Mutational analysis of a minibinder against a Chloroflexota response regulator

The target was a response regulator transcription factor from a Chloroflexota bacterium, or possibly one domain of it: MSIVALVPDLIAGSWIEDAAARAGVTVRRVAAPDELPPAGGVELLVVDWGERQPGWGTTLSDWRDEAGPAGPAILLFGPHRDLDGHAAARRAGLGPMIARSRLRDELAARLAAGSAGGARR

The starting design was a minibinder of 94 residues: NENEIVNVFVDVFEPGKPPKERDYVLTKGEINRLAPRLVEELKKAPKRSVKLKGDYVEIDYKDKNGKVVLRYRIFSKDKKFLKDFSEKLKKLLQ

Predicted starting complex, target first:
Amino acid sequence: MSIVALVPDLIAGSWIEDAAARAGVTVRRVAAPDELPPAGGVELLVVDWGERQPGWGTTLSDWRDEAGPAGPAILLFGPHRDLDGHAAARRAGLGPMIARSRLRDELAARLAAGSAGGARR
Amino acid sequence: NENEIVNVFVDVFEPGKPPKERDYVLTKGEINRLAPRLVEELKKAPKRSVKLKGDYVEIDYKDKNGKVVLRYRIFSKDKKFLKDFSEKLKKLLQ
Repeated sequence: MSIVALVPDLIAGSWIEDAAARAGVTVRRVAAPDELPPAGGVELLVVDWGERQPGWGTTLSDWRDEAGPAGPAILLFGPHRDLDGHAAARRAGLGPMIARSRLRDELAARLAAGSAGGARR
Repeated sequence: NENEIVNVFVDVFEPGKPPKERDYVLTKGEINRLAPRLVEELKKAPKRSVKLKGDYVEIDYKDKNGKVVLRYRIFSKDKKFLKDFSEKLKKLLQ
């Protein structure tokens, strides 16, 4: 299982690493989209969308698409009142931006689902 | 109790821009486990400080002129935790 965190902030990025490590999952942190590893090897990309720069939407969408239909899932988080952020996430087709306050529960759910989902029933 | 809450505030200072503020709710266990990463980043700063205040630990990442670039404030009602945490950071910075 491979998780990448595009999270420049030290606190949030380190927290994501710690949370994943406690679930037995290694996280690769990057500071910008041009540092992303090939998408085909990534199961989940976690993005601090509140810190997005111009072009992130297109760049991340293209990156995901290089892996084809089985490409990585993308989890965007940011300030819940960032209306421009919500709209930008929709325009990019990257899924919804969740509030920072929701990140703990959402990441835990995805880590648990990835473990259970790996064992096809 | 490692599951007790601490409030973390981060101020980002950039020339010519208003300061950005971020806040997080972490547990004592989580912030303690982050201490080595905080220290690793602080060591990159030309100047730095860790100060124990009344209800928070203040951590400053500074430029070569001593101007604050990043300020972390970790708030807790538990004074012993704050003291222990600040001493942990100072020891790791040695």

The site was largely helical, with a hydrophobic patch formed by target L10, I11, A12 and W15. Around it lay the target's acidic D9, E17, D18 and E51 and basic R22, R100 and R104, and the binder met this surface mainly through its second strand and first helix. Every structure was predicted, and every statement about binding was inferred from those predictions without measurement. Each variant was compared with its parent, the best design at the time.

The first variant combined R to K at position 22 with L to V at position 34, and predicted affinity was essentially unchanged. On the second strand, lysine preserved the salt bridges to target D9 and E51, while on the helix valine still lay against target S14 and W15. Binder Y72 replaced Y24 as a hydrogen-bond partner of target D9. These conservative mutations appeared tolerated but were not retained.

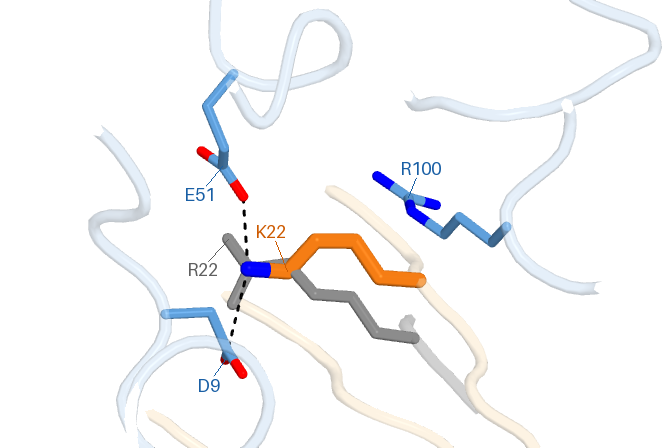
R to K at position 22 beside target D9, E51 and R100, with the old side chain gray, the new one orange and target residues blue. Throughout, dashed lines are the polar contacts of just the one model drawn; the text goes by what most predictions agree on, which may be fewer bonds.

Changing Y to M at position 24 and E to M at position 30 greatly lowered predicted affinity. In the parent, Y24 on the second strand hydrogen-bonded to target D9 and covered target I11 and A12. Binder E30, on the helix, made a hydrogen bond to target W15 and a salt bridge to target R104. Methionine suits none of these polar roles, although the variant could not be placed reliably enough to show what was lost.

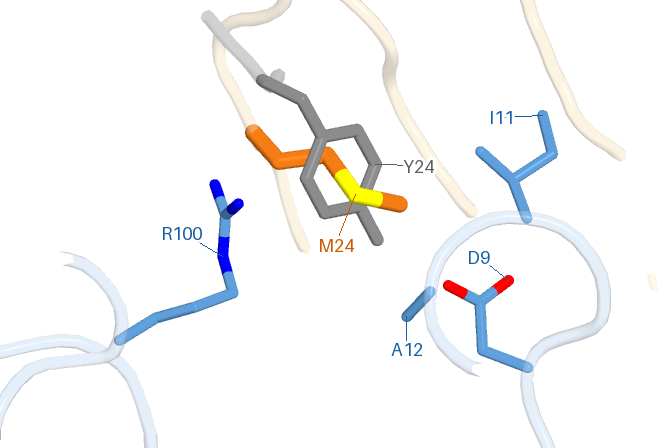
Y to M at position 24 near target D9, I11, A12 and R100.

A variant with R to N at position 22 and E to Y at position 30 underperformed severely in silico. Its binding mode was uncertain. The mutations removed the charges that had paired with target D9, E51 and R104, but their separate effects could not be distinguished.

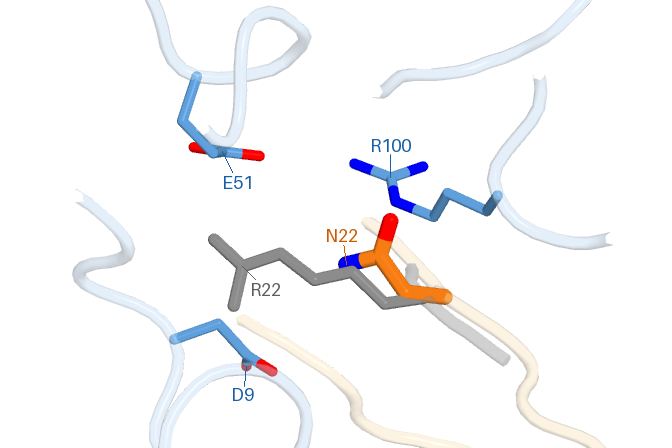
R to N at position 22, laid onto the parent's pose, with target D9, E51 and R100.

The pairing of Y to E at position 24 with L to I at position 38 was predicted to destabilize the complex greatly. Binder L38, on the helix, had only grazed target L10 and I11. No dependable arrangement emerged, but glutamate may have been repelled by target D9, and β-branched isoleucine may have suited the helix less well.

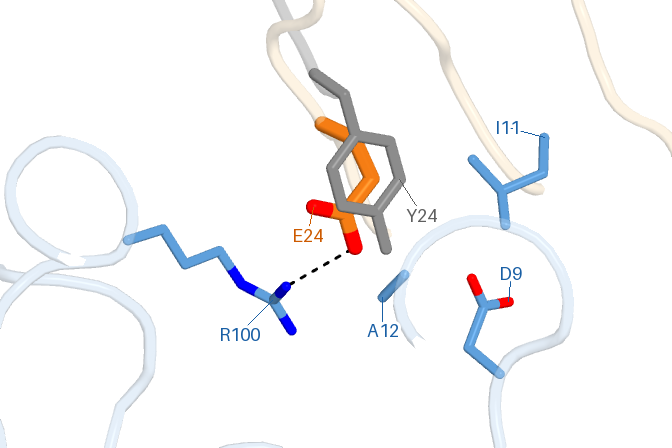
Y to E at position 24 near target D9, I11, A12 and R100.

With Y to V at position 24 alone, predicted affinity decreased sharply. The new contacts were unresolved, but valine offers neither a hydroxyl for target D9 nor a broad ring to cover target I11 and A12.

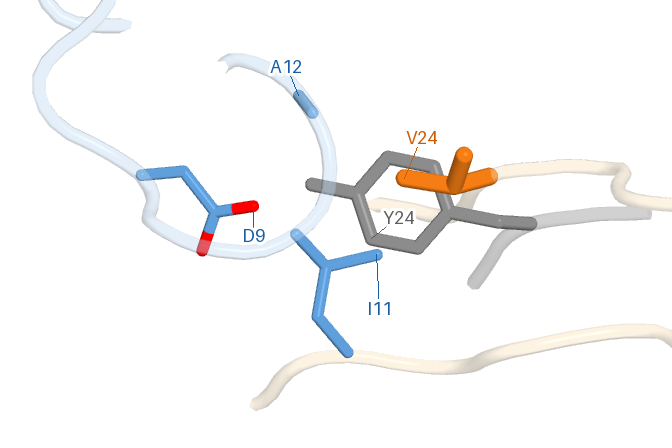
Y to V at position 24 beside target D9, I11 and A12.

Mutation of Y to R at position 72, on the fifth strand, gave a variant inferior by the score. Arginine kept the contact with target I11 and added a salt bridge to target D9, while binder L38 also reached I11. However, binder L26 lost its packing against target W15, as did binder R33 against target R22. The new ion pair may not have repaid these losses or the cost of a charge beside the hydrophobic patch.

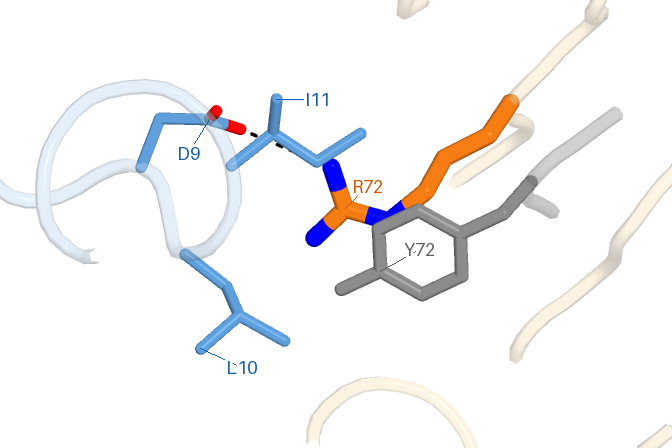
Y to R at position 72 with target D9, L10 and I11.

Predicted affinity was lower when L to M at position 38 accompanied E to R at position 41. Both helix positions had faced target L10, with binder E41 resting against it. Because the variant's placement was doubtful, the contacts could not show whether the charge reversal or the more flexible methionine was responsible.

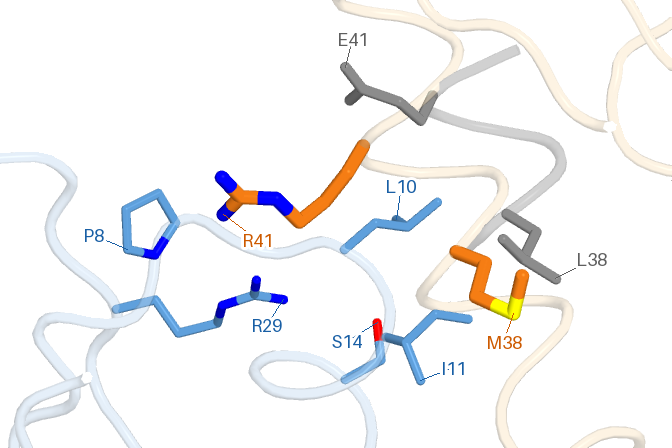
L to M at position 38 and E to R at position 41, near target L10, I11, S14 and R29.

The single mutation R to M at position 33 was predicted to be strongly destabilizing. From the binder's helix, R33 had formed a salt bridge with target D18, despite lying near the like charge of target R22. The variant yielded no trustworthy geometry, but the result suggested that the attraction outweighed the repulsion.

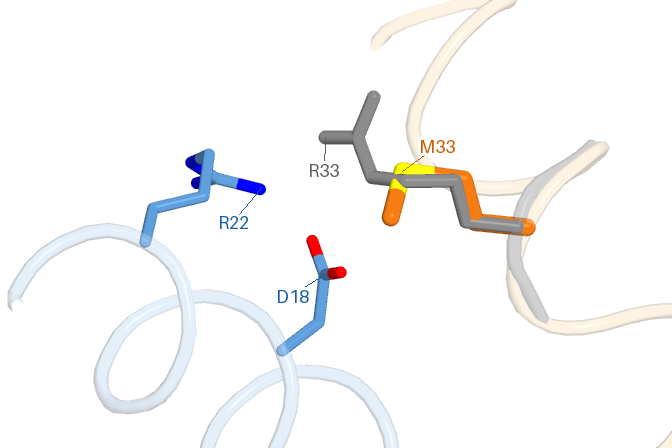
R to M at position 33 beside target D18 and R22.

Introducing L to F at position 26 and Y to F at position 72 made the design far inferior by the score. Binder L26, on the second strand, had contacted target W15, and binder Y72 had contacted target I11. Crowding of the tryptophan was one possible cause, though the complex was poorly defined and neither mutation was tested alone.

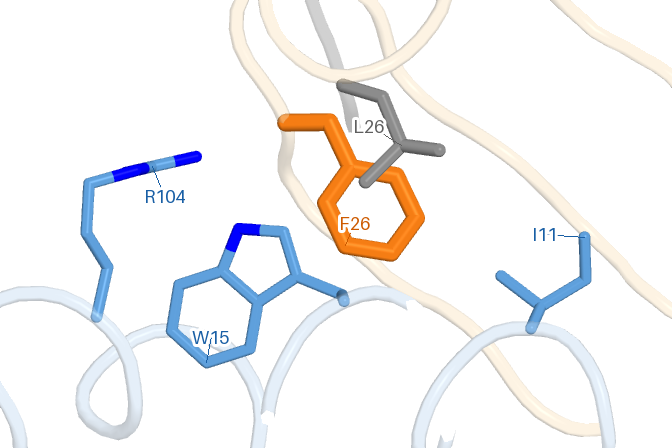
L to F at position 26 with target I11, W15 and R104.

Mutation of R to Y at position 37 increased predicted affinity. Arginine at this helix position had made a salt bridge to target E17, whereas tyrosine lay across target S14, E17 and D18. Binder V8 also gained contact with target I11. A ring spread over the target helix plausibly contributed more than an ion pair competing with water. This variant became the parent.

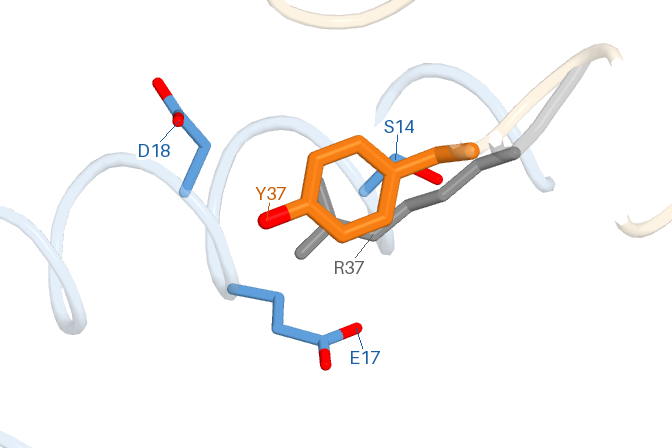
R to Y at position 37 beside target S14, E17 and D18.

On that background, R to F at position 33 underperformed by a wide margin in silico. Its interface could not be modelled with confidence. Like methionine, phenylalanine cannot pair with the charge of target D18, which again suggested that hydrophobic bulk was no substitute for arginine here.

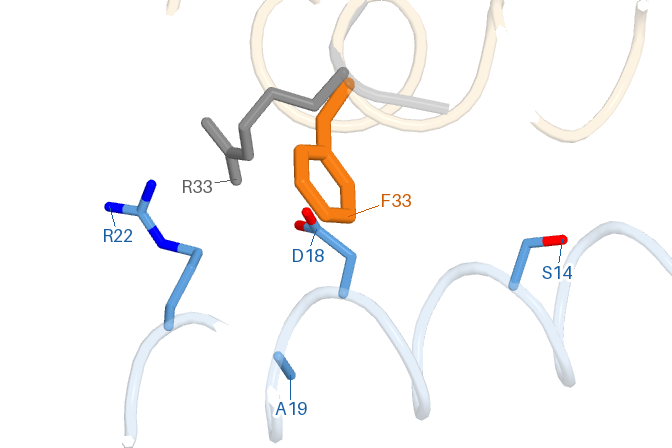
R to F at position 33, superposed on the parent's pose, with target S14, D18, A19 and R22.

Changing Y to K at position 24 gave much lower predicted affinity. Lysine could in principle have paired with target D9, but no convincing binding mode was found. A complementary charge apparently could not replace the ring's packing against target I11 and A12.

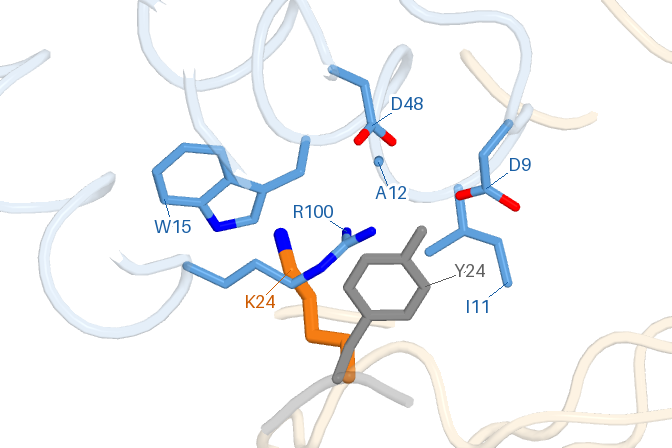
Y to K at position 24 among target D9, I11, A12, W15, D48 and R100.

The variant carrying Y to L at position 24 was markedly inferior by the score. Its contacts remained uncertain, but leucine, although hydrophobic, lacks both the flat ring and a hydrogen-bond donor for target D9.

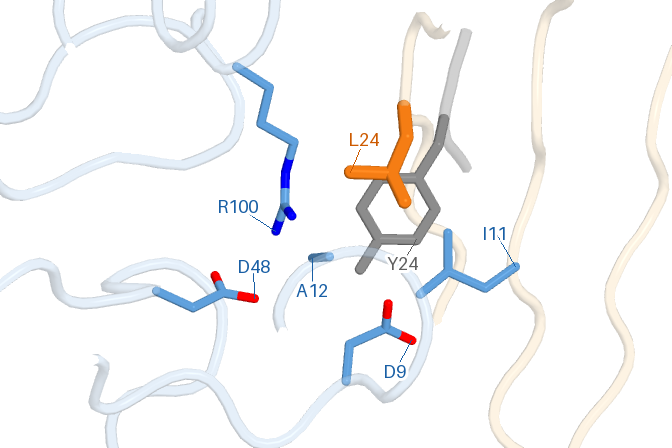
Y to L at position 24 near target D9, I11, A12, D48 and R100.

Tested alone, Y to M at position 24 was predicted to destabilize the complex severely. The binder again had no reliable placement, this time with its E30 intact. The replacements at position 24 together suggested that tyrosine mattered for combining packing with a hydrogen bond, although none separated the two roles.

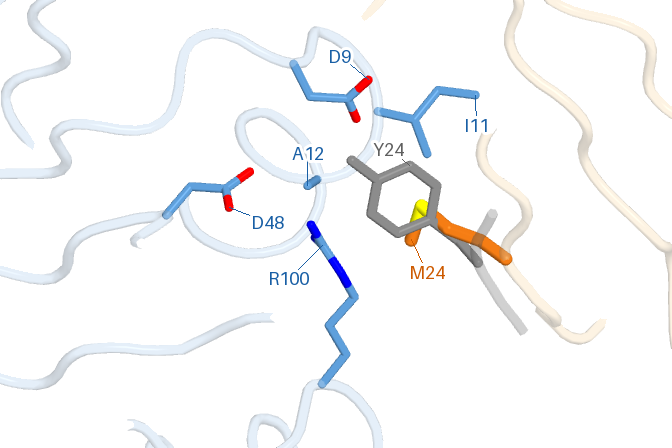
Y to M at position 24 with target D9, I11, A12, D48 and R100.

Combining R to N at position 22 with Y to L at position 72 greatly increased predicted affinity. Asparagine replaced the salt bridges to target D9 and E51 with hydrogen bonds, and leucine maintained contact with target I11. In addition, binder V10 met target I11 and binder Y61 met target L10, so the smaller side chains may have let the sheet settle closer. Neither mutation could be credited alone, and N22 had earlier appeared in a much poorer variant alongside binder Y30. Both were carried forward.

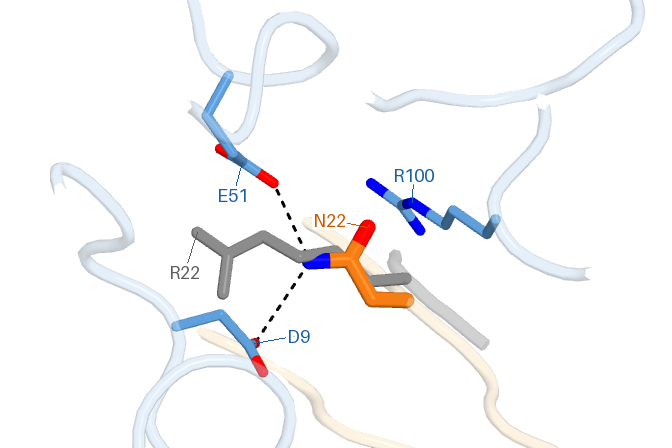
R to N at position 22 beside target D9, E51 and R100.

Mutation of K to R at position 20, on the second strand, sharply decreased predicted affinity. The salt bridge to target E51 persisted, binder E41 gained one to target R29, and binder L72 reached target L10. However, binder E30 lost its hydrogen bond and packing with target W15, and binder R33 no longer packed against target D18. The bulkier guanidinium group may have shifted the binder at the expense of these distant contacts, and lysine was retained.

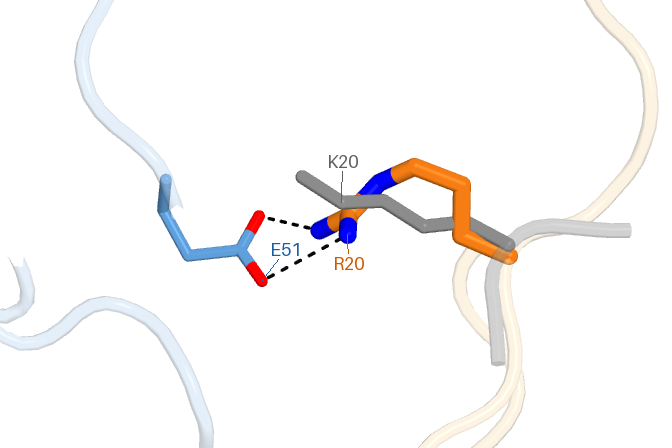
K to R at position 20 beside target E51.

The best design carried R to N at position 22, R to Y at position 37 and Y to L at position 72. It far outperformed the starting design in silico and had a confidently predicted interface. Its sequence was: NENEIVNVFVDVFEPGKPPKENDYVLTKGEINRLAPYLVEELKKAPKRSVKLKGDYVEIDYKDKNGKVVLRLRIFSKDKKFLKDFSEKLKKLLQ

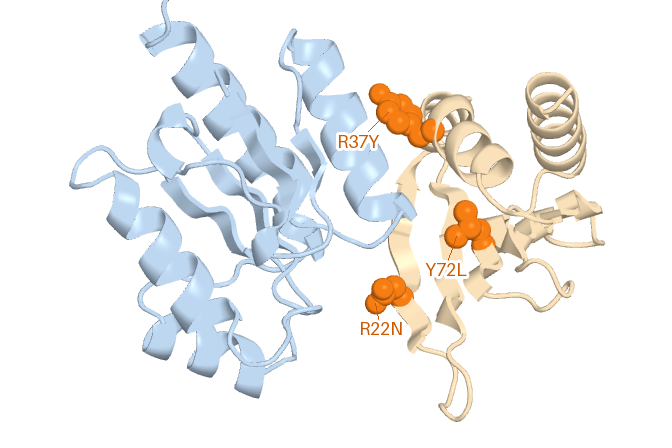
The whole final complex, with the target pale blue, the binder pale orange and side chains that differ from the start as orange spheres.

Overall, the predictions favored hydrophobic cover of target I11 by binder V8, V10 and L72, of target L10 by binder L38, Y61 and L70, and of target W15 by binder L34. They preferred tyrosine at position 24, to pack and hydrogen-bond at target D9, and at position 37, to lie along the target helix. At the polar rim, they favored arginine at position 33 opposite target D18, lysine at position 20 opposite target E51 and, together with binder L72, a short amide at position 22. Binder E30 linked target W15 and R104, although it was never mutated alone. The predictions disfavored non-aromatic replacements at position 24, hydrophobic residues at position 33, and arginine at positions 20 or 72, even where it formed a salt bridge.